Editing a nanobody against the UPF0250 protein DEQ32_07065

The target, UPF0250 protein DEQ32_07065 from Gammaproteobacteria: MNELEAPNISFPCDYPIKVVGDTRAGLHEDVYEIVLKHDPSLTTDKVSQRTSRKGNFISISFMLRAVGQEQLEALFDDLKKLEAVRMVL

The starting nanobody: QVQLQESGGGLVQAGGSLRLSCAASERTLSSYPNGWYRQAPGKEREFVATINIVGYTSYADSVKGRFTISRDNAKNTVYLQMNSLKPEDTAVYYCAAWDIRNLDEPDYWGQGTQVTVSS

The predicted pose of the binder on its target:
């Protein structure tokens, strides 16, 4: 059975997150809007994206101001609802 | 320096199950994202499953519903439960971990364990 445990990190902190998904129009903007909802301090200079060598996938990396476990869980739940999202780190 | 050691690979009939283990030294695995990748002969290494620091899991489409990643913090070990195995799952499976500072590529890799699924 899977055993999920809370992380050993001290809040508040700057937390790097990476989202990998299928390339499609608007994915970066959708991710940005979701993250902004959970971290109003997010600015565009804290976000970057890369495309895979074949162009099939896009990764979006950002630095989140993490303030708690519940915030992170809610953020990841929202990100995984996007149909194009394949991996959230 | 993190040392990752996989175990649990082997030969199994199609439809069978295996559980892979990845034990770590020198670092608490639950403080970092962890994952499994695999590489079949002549193919690029590909993502299989990840578990992030809050315990959220992600899977490649080809393994969803059949594979489960989990973490046992008391044993500092990450597992990959593989059910309903297919010949296409034949590969060397690698345990991986990311450094929290850089999530572009895994920073640490195990030596790999062979999984062979016969038809």
């Amino acid at each position: 059975m899977n055993e999920l445990e809370a992380p050993n990190i001290s809040f508040p902190c700057d937390y790097p997150i990476k989202v990998v998904g299928d390339t499609r129009a608007g994915l970066h903007e959708d991710v940005y809007e979701i993250v902004l909802k959970h971290d109003p301090s997010l600015t565009t200079d804290k976000v970057s994206q890369r495309t895979s060598r074949k162009g099939n996938f896009i990764s979006i990396s950002f630095m989140l101001r993490a303030v708690g476990q519940e915030q992170l869980e809610a953020l990841f739940d929202d990100l995984k609802k996007l149909e194009a999202v394949r991996m959230v780190l | 320096q993190v040392q990752l050691q996989e175990s649990g690979g082997g030969l199994v009939q199609a439809g069978g199950s295996l559980r892979l283990s990845c034990a770590a030294s020198e670092r608490t695995l639950s403080s970092y994202p962890n994952g499994w990748y695999r590489q079949a002969p002549g193919k690029e290494r590909e993502f299989v499953a990840t578990i992030n620091i809050v315990g959220y899991t992600s899977y490649a489409d080809s393994v969803k519903g059949r594979f489960t990643i989990s973490r046992d913090n008391a044993k500092n070990t990450v597992y990959l439960q593989m059910n309903s195995l297919k010949p296409e799952d034949t590969a060397v499976y690698y345990c991986a971990a990311w450094d929290i500072r850089n999530l572009d590529e895994p920073d640490y890799w195990g030596q790999g364990t062979q999984v062979t699924v016969s038809s």

The site spans helices, strands and loops. At the start, the binder's CDR2 loop meets target Phe76, Asp77 and Lys80 on a helix and target Met87, Val88 and Leu89 on the last strand. CDR3 reaches target Lys18, Arg50 and Leu89.

Everything said here about structures and binding comes from computed predictions, not measurements. Numbering is sequential along each chain and follows no antibody scheme. Residues belong to the binder unless marked as the target's. Each trial edits the incumbent, the best design so far.

Q: Tyr56 in CDR2 lies against target Phe76, Asp77 and Lys80, hydrogen bonding to the aspartate. With arginine in place of Tyr56, does the nanobody bind less or more avidly?

A: About equally, by prediction, so the incumbent stays. The pose shifts, and Arg56 meets target Glu73 and Phe76 and forms a salt bridge with target Asp77. The charge pair may just offset the lost ring.

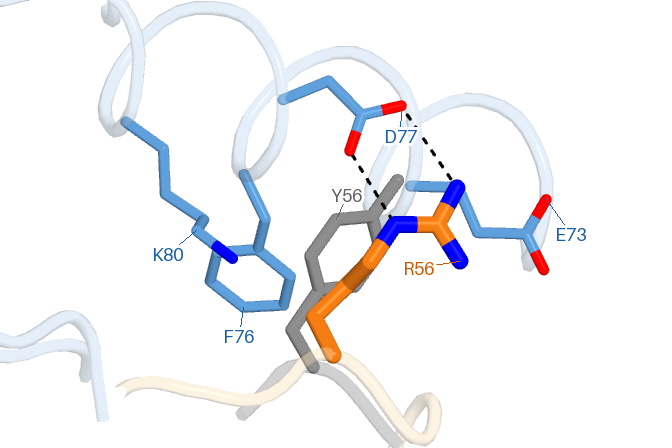
Arginine (orange) in place of Tyr56 (gray), with target Glu73, Phe76, Asp77 and Lys80 (blue). Dashes in these pictures mark polar contacts in a single prediction; a bond that most other predictions lack is treated as absent in the text.

Q: Asn52 in CDR2 rests on target Leu89. What does tyrosine in place of Asn52 do to affinity?

A: It lowers predicted affinity sharply, and the edit is dropped. No reliable pose emerges, so contacts cannot explain the loss, though the ring may simply be too bulky here.

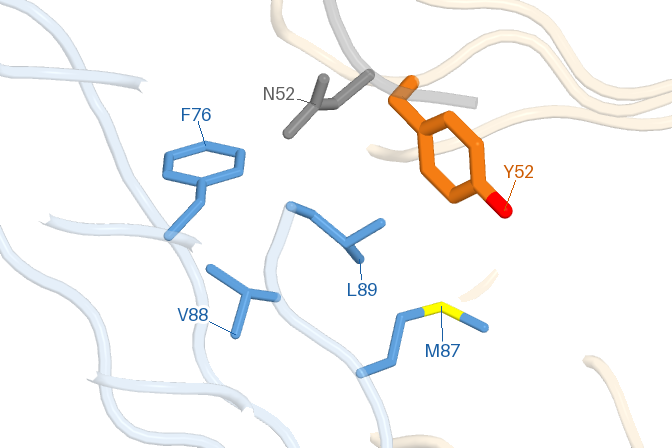
Tyrosine in place of Asn52, with target Phe76 and Leu89.

Q: Thr28 in CDR1 makes no lasting contact with the target. Should I worry that proline in place of Thr28 might wreck binding?

A: No, binding is expected to improve, and Pro28 joins the incumbent. It makes no lasting contact either. Proline restricts the backbone and might steady the loop, but that is conjecture.

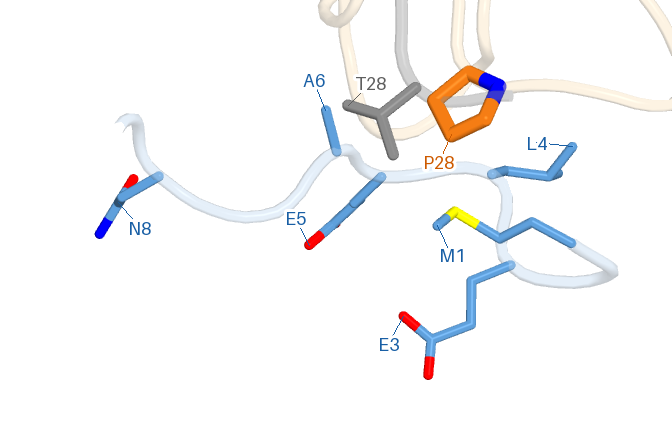
Proline in place of Thr28, with target Leu4, Glu5 and Ala6.

Q: Ser58 in CDR2 touches target Met87 and hydrogen bonds to the backbone of target Val88. With glycine in place of Ser58, is binding weaker or stronger?

A: Weaker, the prediction says, so serine stays. Gly58 loses both contacts and only grazes target Arg86, suggesting that a side chain is needed against this strand.

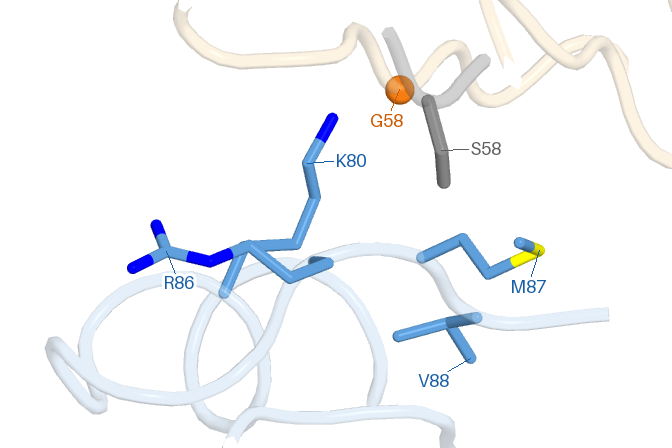
Glycine in place of Ser58, with target Arg86, Met87 and Val88.

Q: Leu103 in CDR3 lies along target Pro16, Ile17 and Lys18. How does phenylalanine in place of Leu103 affect affinity?

A: Computed affinity is about unchanged, and leucine stays. The ring meets target Lys18 and Ser59. Pro33 and Val54 gain contacts while Asp61 loses its salt bridge to target Arg86, so gains and losses may cancel.

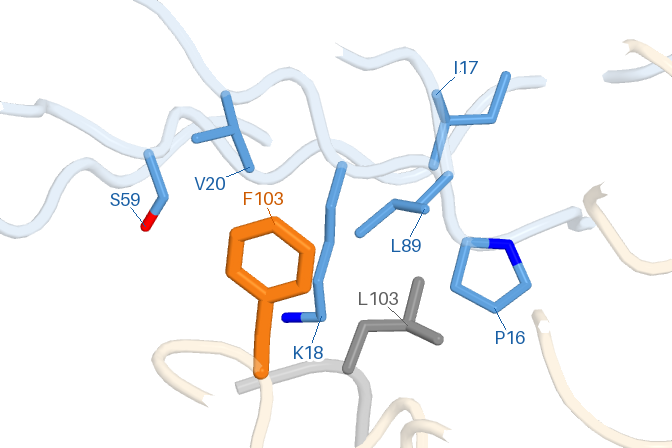
Phenylalanine in place of Leu103, with target Pro16, Ile17, Lys18 and Ser59.

Q: Arg27 in CDR1 has no stable target contact, and Ile53 in CDR2 brushes target Ile9 and Tyr15. Do phenylalanine in place of Arg27 and methionine in place of Ile53 endanger binding?

A: No, they seem to leave modelled binding alone, and neither is kept. Met53 and Val54 settle against target Tyr15, with no evident net benefit.

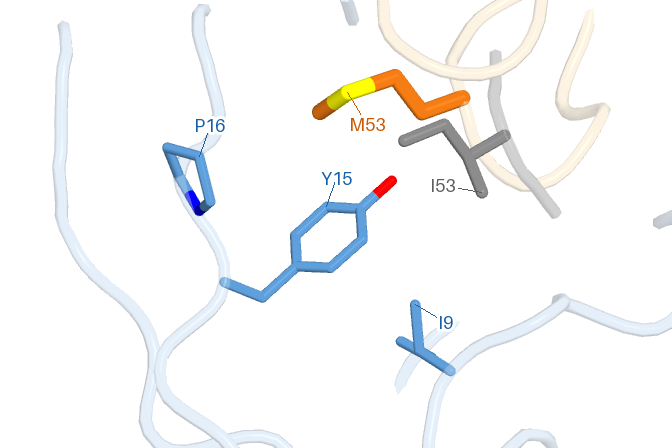
Methionine in place of Ile53, with target Ile9 and Tyr15.

Q: Tyr56 now touches target Phe76 and Lys80, hydrogen bonding to the former's backbone, while Asp104 in CDR3 forms salt bridges with target Lys18 and Arg50. With leucine in place of Tyr56 and tryptophan in place of Asp104, does the nanobody bind less or more avidly?

A: Less avidly, as modelled, so both are dropped. In a shifted pose, Leu56 meets target Glu73 and Phe76, and Trp104 leans on target Arg50. Losing the salt bridges and the hydrogen bond plausibly hurts, but neither edit is tested alone.

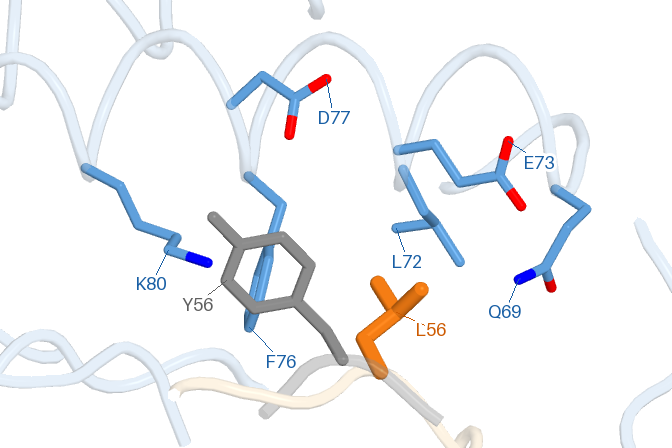
Leucine in place of Tyr56, with target Glu73, Phe76 and Lys80.

Q: Pro28 has no regular partner on the target. What does glutamate in place of Pro28 do to affinity?

A: It leaves predicted affinity much the same, and proline stays. Glu28 also finds no partner. Since glutamate does about as well, proline's stiffness alone is unlikely to explain its advantage over threonine.

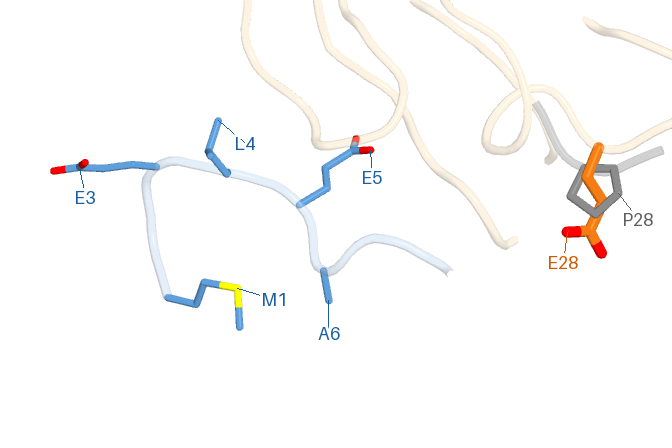
Glutamate in place of Pro28, with target Glu3, Leu4 and Glu5.

Q: Tyr59 in CDR2 only skims target Arg86. Is glutamate in place of Tyr59 cause for worry?

A: No, computed binding holds level, and the incumbent stands. Glu59 only skims target Lys80 and Arg86, probably too loosely for the opposite charges to help.

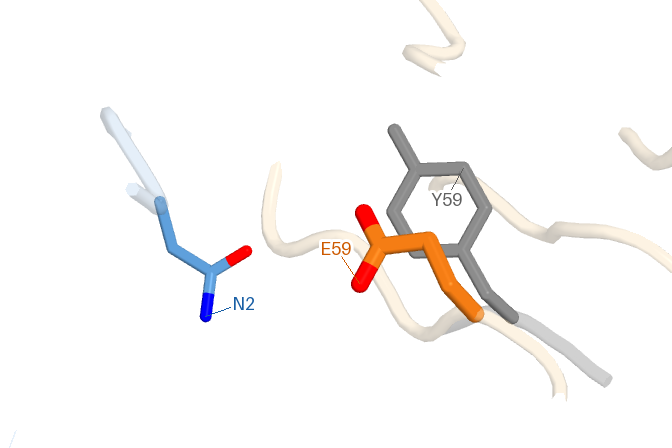
Glutamate in place of Tyr59, with target Asn2.

Q: Asn52 and CDR3's Trp98 both rest on target Leu89. With threonine in place of Asn52 and leucine in place of Trp98, is binding looser or tighter?

A: Looser, by prediction, and neither is kept. Both still reach target Leu89, and Thr52 adds target Phe76. However, the pose shifts and Ser58 loses its hold on target Met87 and Val88, a possible cost that either edit could cause.

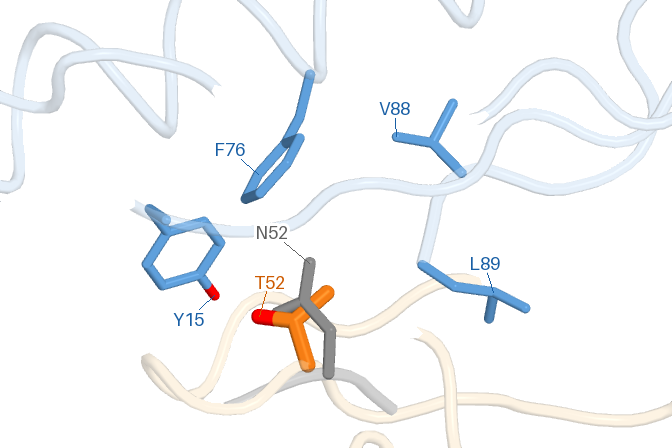
Threonine in place of Asn52, with target Phe76, Val88 and Leu89.

Q: In the incumbent, Ser58 still holds target Met87 and the backbone of target Val88. How does arginine in place of Ser58 change affinity?

A: It lowers modelled affinity, so serine stays. Arg58 reaches instead to target Lys80 and hydrogen bonds to the backbone of target Val85, while Asp61 loses its salt bridge. A long, positive side chain may sit poorly between target Lys80 and Arg86.

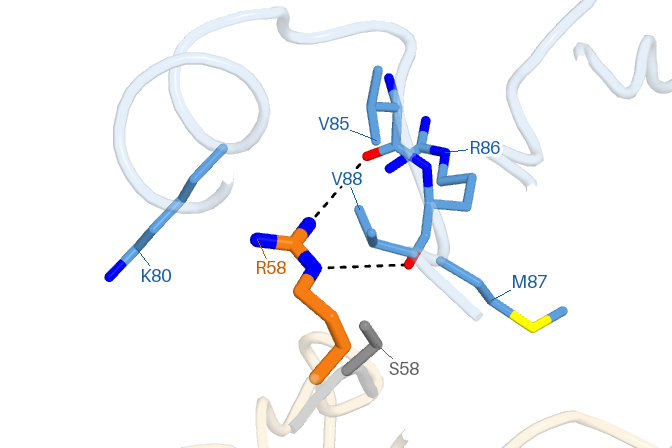
Arginine in place of Ser58, with target Lys80, Val85 and Arg86.

Q: Tyr56 lies against target Phe76 and Lys80, while Asp107 in CDR3 has no persistent contact. Might serine in place of Tyr56 and alanine in place of Asp107 spoil binding?

A: No, they are predicted to enhance it, and both enter the incumbent. Ser56 touches target Phe76 and hydrogen bonds to target Lys80, which also bonds to the Thr57 backbone. Val54 gains target Leu72. The smaller residue may let CDR2 settle against the helix, but Ala107, though it makes no contact, could also contribute.

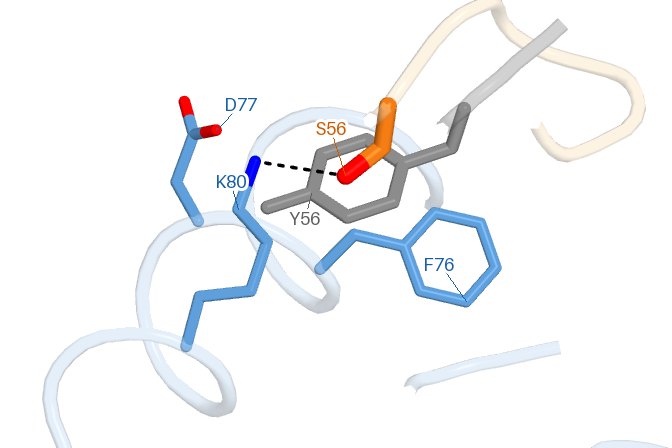
Serine in place of Tyr56, with target Phe76, Asp77 and Lys80.

Q: Ile100 in CDR3 contacts target Tyr15 and Pro16. With leucine in place of Ile100, does the variant bind less or more avidly than the incumbent?

A: About equally, as computed, so isoleucine stays. Leu100 touches target Tyr15, and Asn52 slips off target Leu89. The two similarly sized nonpolar side chains appear to serve equally well.

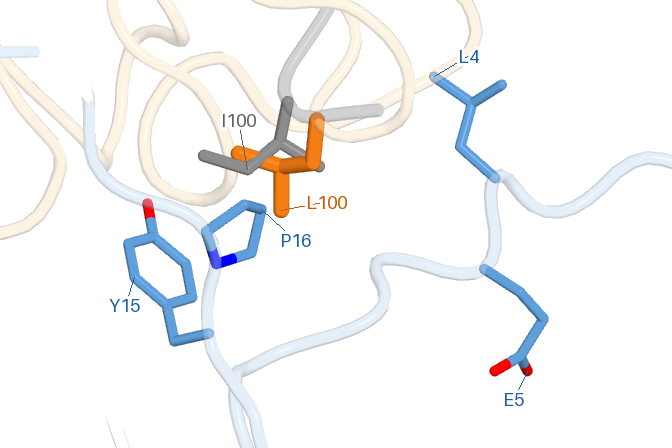
Leucine in place of Ile100, with target Tyr15 and Pro16.

Q: Ile53 now sits against target Tyr15. What does leucine in place of Ile53 do to affinity?

A: It raises predicted affinity, and Leu53 is carried forward. Its partner is the same, but Leu103 gains contact with target Leu89 and a backbone hydrogen bond to target Lys18. The different branching may help CDR3 seat itself.

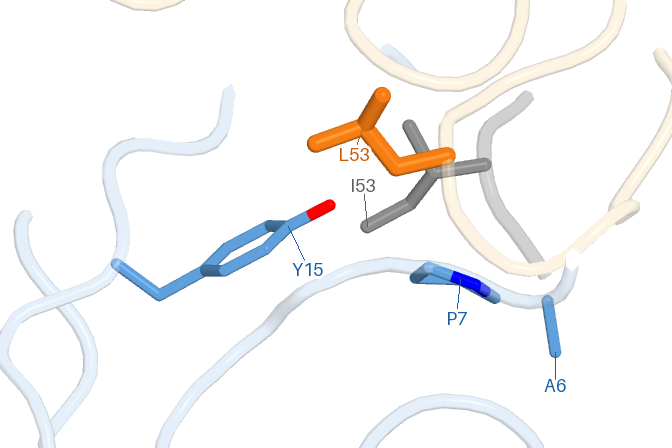
Leucine in place of Ile53, with target Pro7 and Tyr15.

Q: Ser30 in CDR1 has no firm contact, and Leu53 rests on target Tyr15. Should I worry about methionine in place of Ser30 with asparagine in place of Leu53?

A: Yes, binding is predicted to worsen greatly, and both are dropped. Met30 touches target Ala6, and Asn53 hydrogen bonds to target Tyr15. That bond may be a poor substitute for nonpolar packing, although Met30 could share the blame.

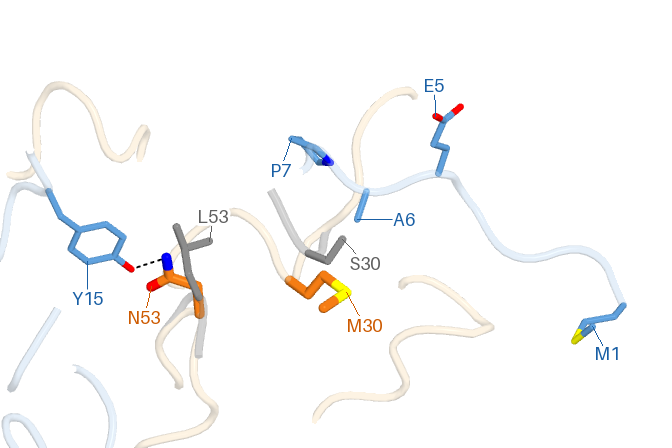
Asparagine in place of Leu53 and methionine in place of Ser30, with target Ala6 and Tyr15.

Q: Ser56 touches target Phe76 and bonds to target Lys80, while Trp98 covers target Leu89. With glutamate in place of Ser56 and phenylalanine in place of Trp98, is binding weaker or stronger?

A: Weaker, as modelled, so the incumbent stands. Glu56 keeps both partners and forms a salt bridge with target Lys80, but lies near the negative target Asp77. Phe98 still meets target Leu89. Repulsion, the smaller ring or both could be responsible.

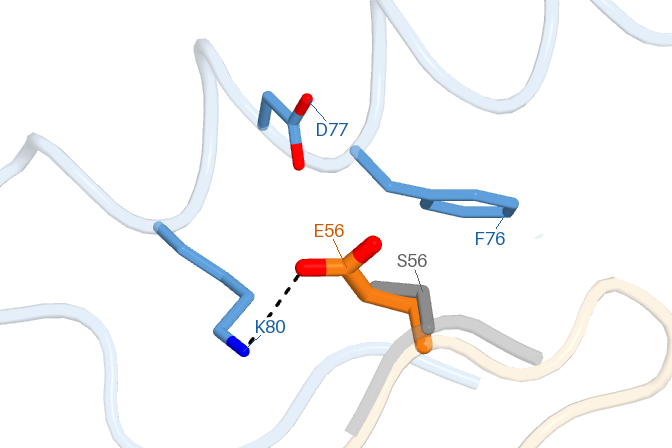
Glutamate in place of Ser56, with target Phe76, Asp77 and Lys80.

Q: Ser58 meets target Met87 and bonds to the backbone of target Val88. How does aspartate in place of Ser58 affect affinity?

A: It lowers computed affinity and is dropped. Asp58 keeps both contacts, so they do not explain the result. Partly burying a charge may be the cost.

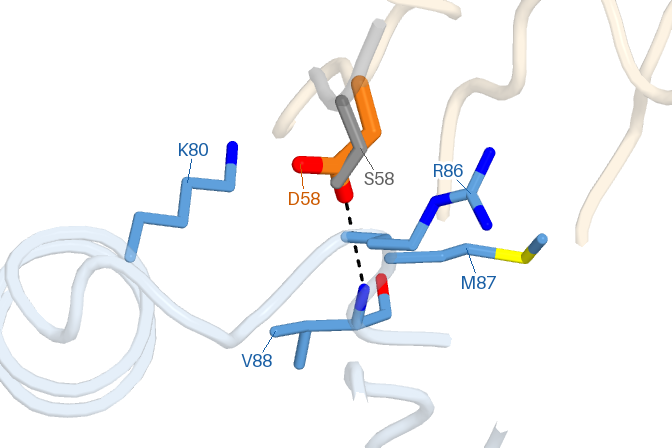
Aspartate in place of Ser58, with target Met87 and Val88.

Q: Ser58 has those same partners, and Ile100 now touches target Pro16. Could threonine in place of Ser58 and leucine in place of Ile100 wreck binding?

A: No, they are expected to strengthen it, and both join the incumbent. Thr58 nestles against target Lys80, Met87 and Val88 without serine's hydrogen bond. Leu100 keeps target Pro16, and Leu53 moves from target Tyr15 to target Ile9. Leu100 alone is neutral in an earlier incumbent, so threonine's extra methyl is the likelier source of the gain.

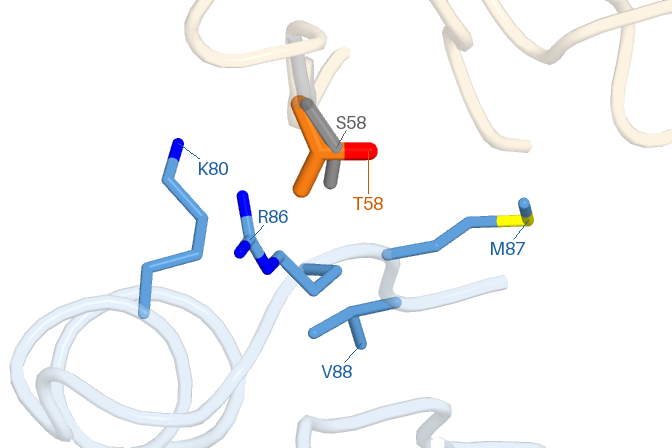
Threonine in place of Ser58, with target Lys80, Met87 and Val88.

Q: Ser56 contacts target Phe76 and hydrogen bonds to target Lys80. With threonine in place of Ser56, does the nanobody bind less or more avidly?

A: About equally, by prediction, and serine stays. Thr56 presses against both residues but loses the hydrogen bond, perhaps an even trade.

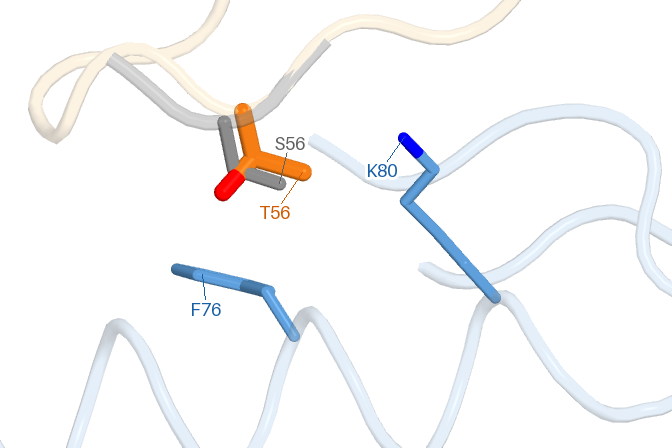
Threonine in place of Ser56, with target Phe76 and Lys80.

The best design carries Pro28, Leu53, Ser56, Thr58, Leu100 and Ala107. It is predicted to bind far better than the starting nanobody, with a confidently modelled interface.

Its sequence: QVQLQESGGGLVQAGGSLRLSCAASERPLSSYPNGWYRQAPGKEREFVATINLVGSTTYADSVKGRFTISRDNAKNTVYLQMNSLKPEDTAVYYCAAWDLRNLDEPAYWGQGTQVTVSS

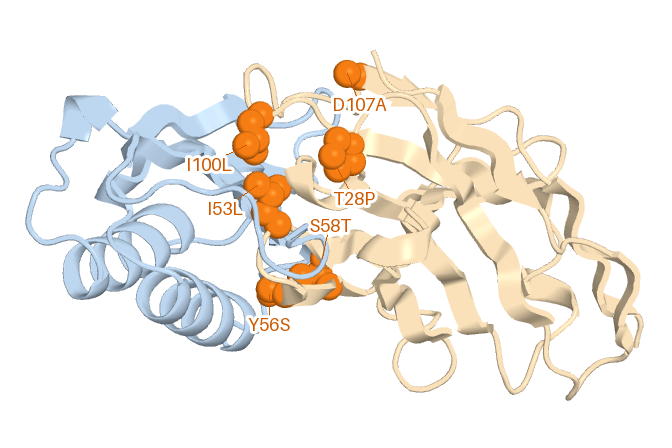
The final complex, with the target in pale blue, the binder in pale orange and the side chains that differ from the start as orange spheres.

Against this target, the predictions favor nonpolar packing edged by polar bonds. Phe47, Thr50, Thr58, Trp98 and Leu103 cover the target's last strand, while Asn52, Val54 and Ser56 gather around target Phe76. Leu100 and Leu103 meet target Pro16. Ser56 and the Thr57 backbone hydrogen bond to target Lys80. Acidic side chains suit the basic patches, with Asp61 pairing with target Arg86 and Asp104 with target Lys18 and Arg50.

They favor a small, uncharged side chain at binder position 58, where glycine, arginine and aspartate each fare worse, and leucine at 53. Serine and threonine serve about equally at 56, as do proline and glutamate at 28, which matters without any lasting contact. They weigh heavily against tyrosine at 52. Less certainly, because these edits come in pairs, they discourage asparagine at 53, glutamate or leucine at 56, shrinking Trp98 and giving up the charge of Asp104.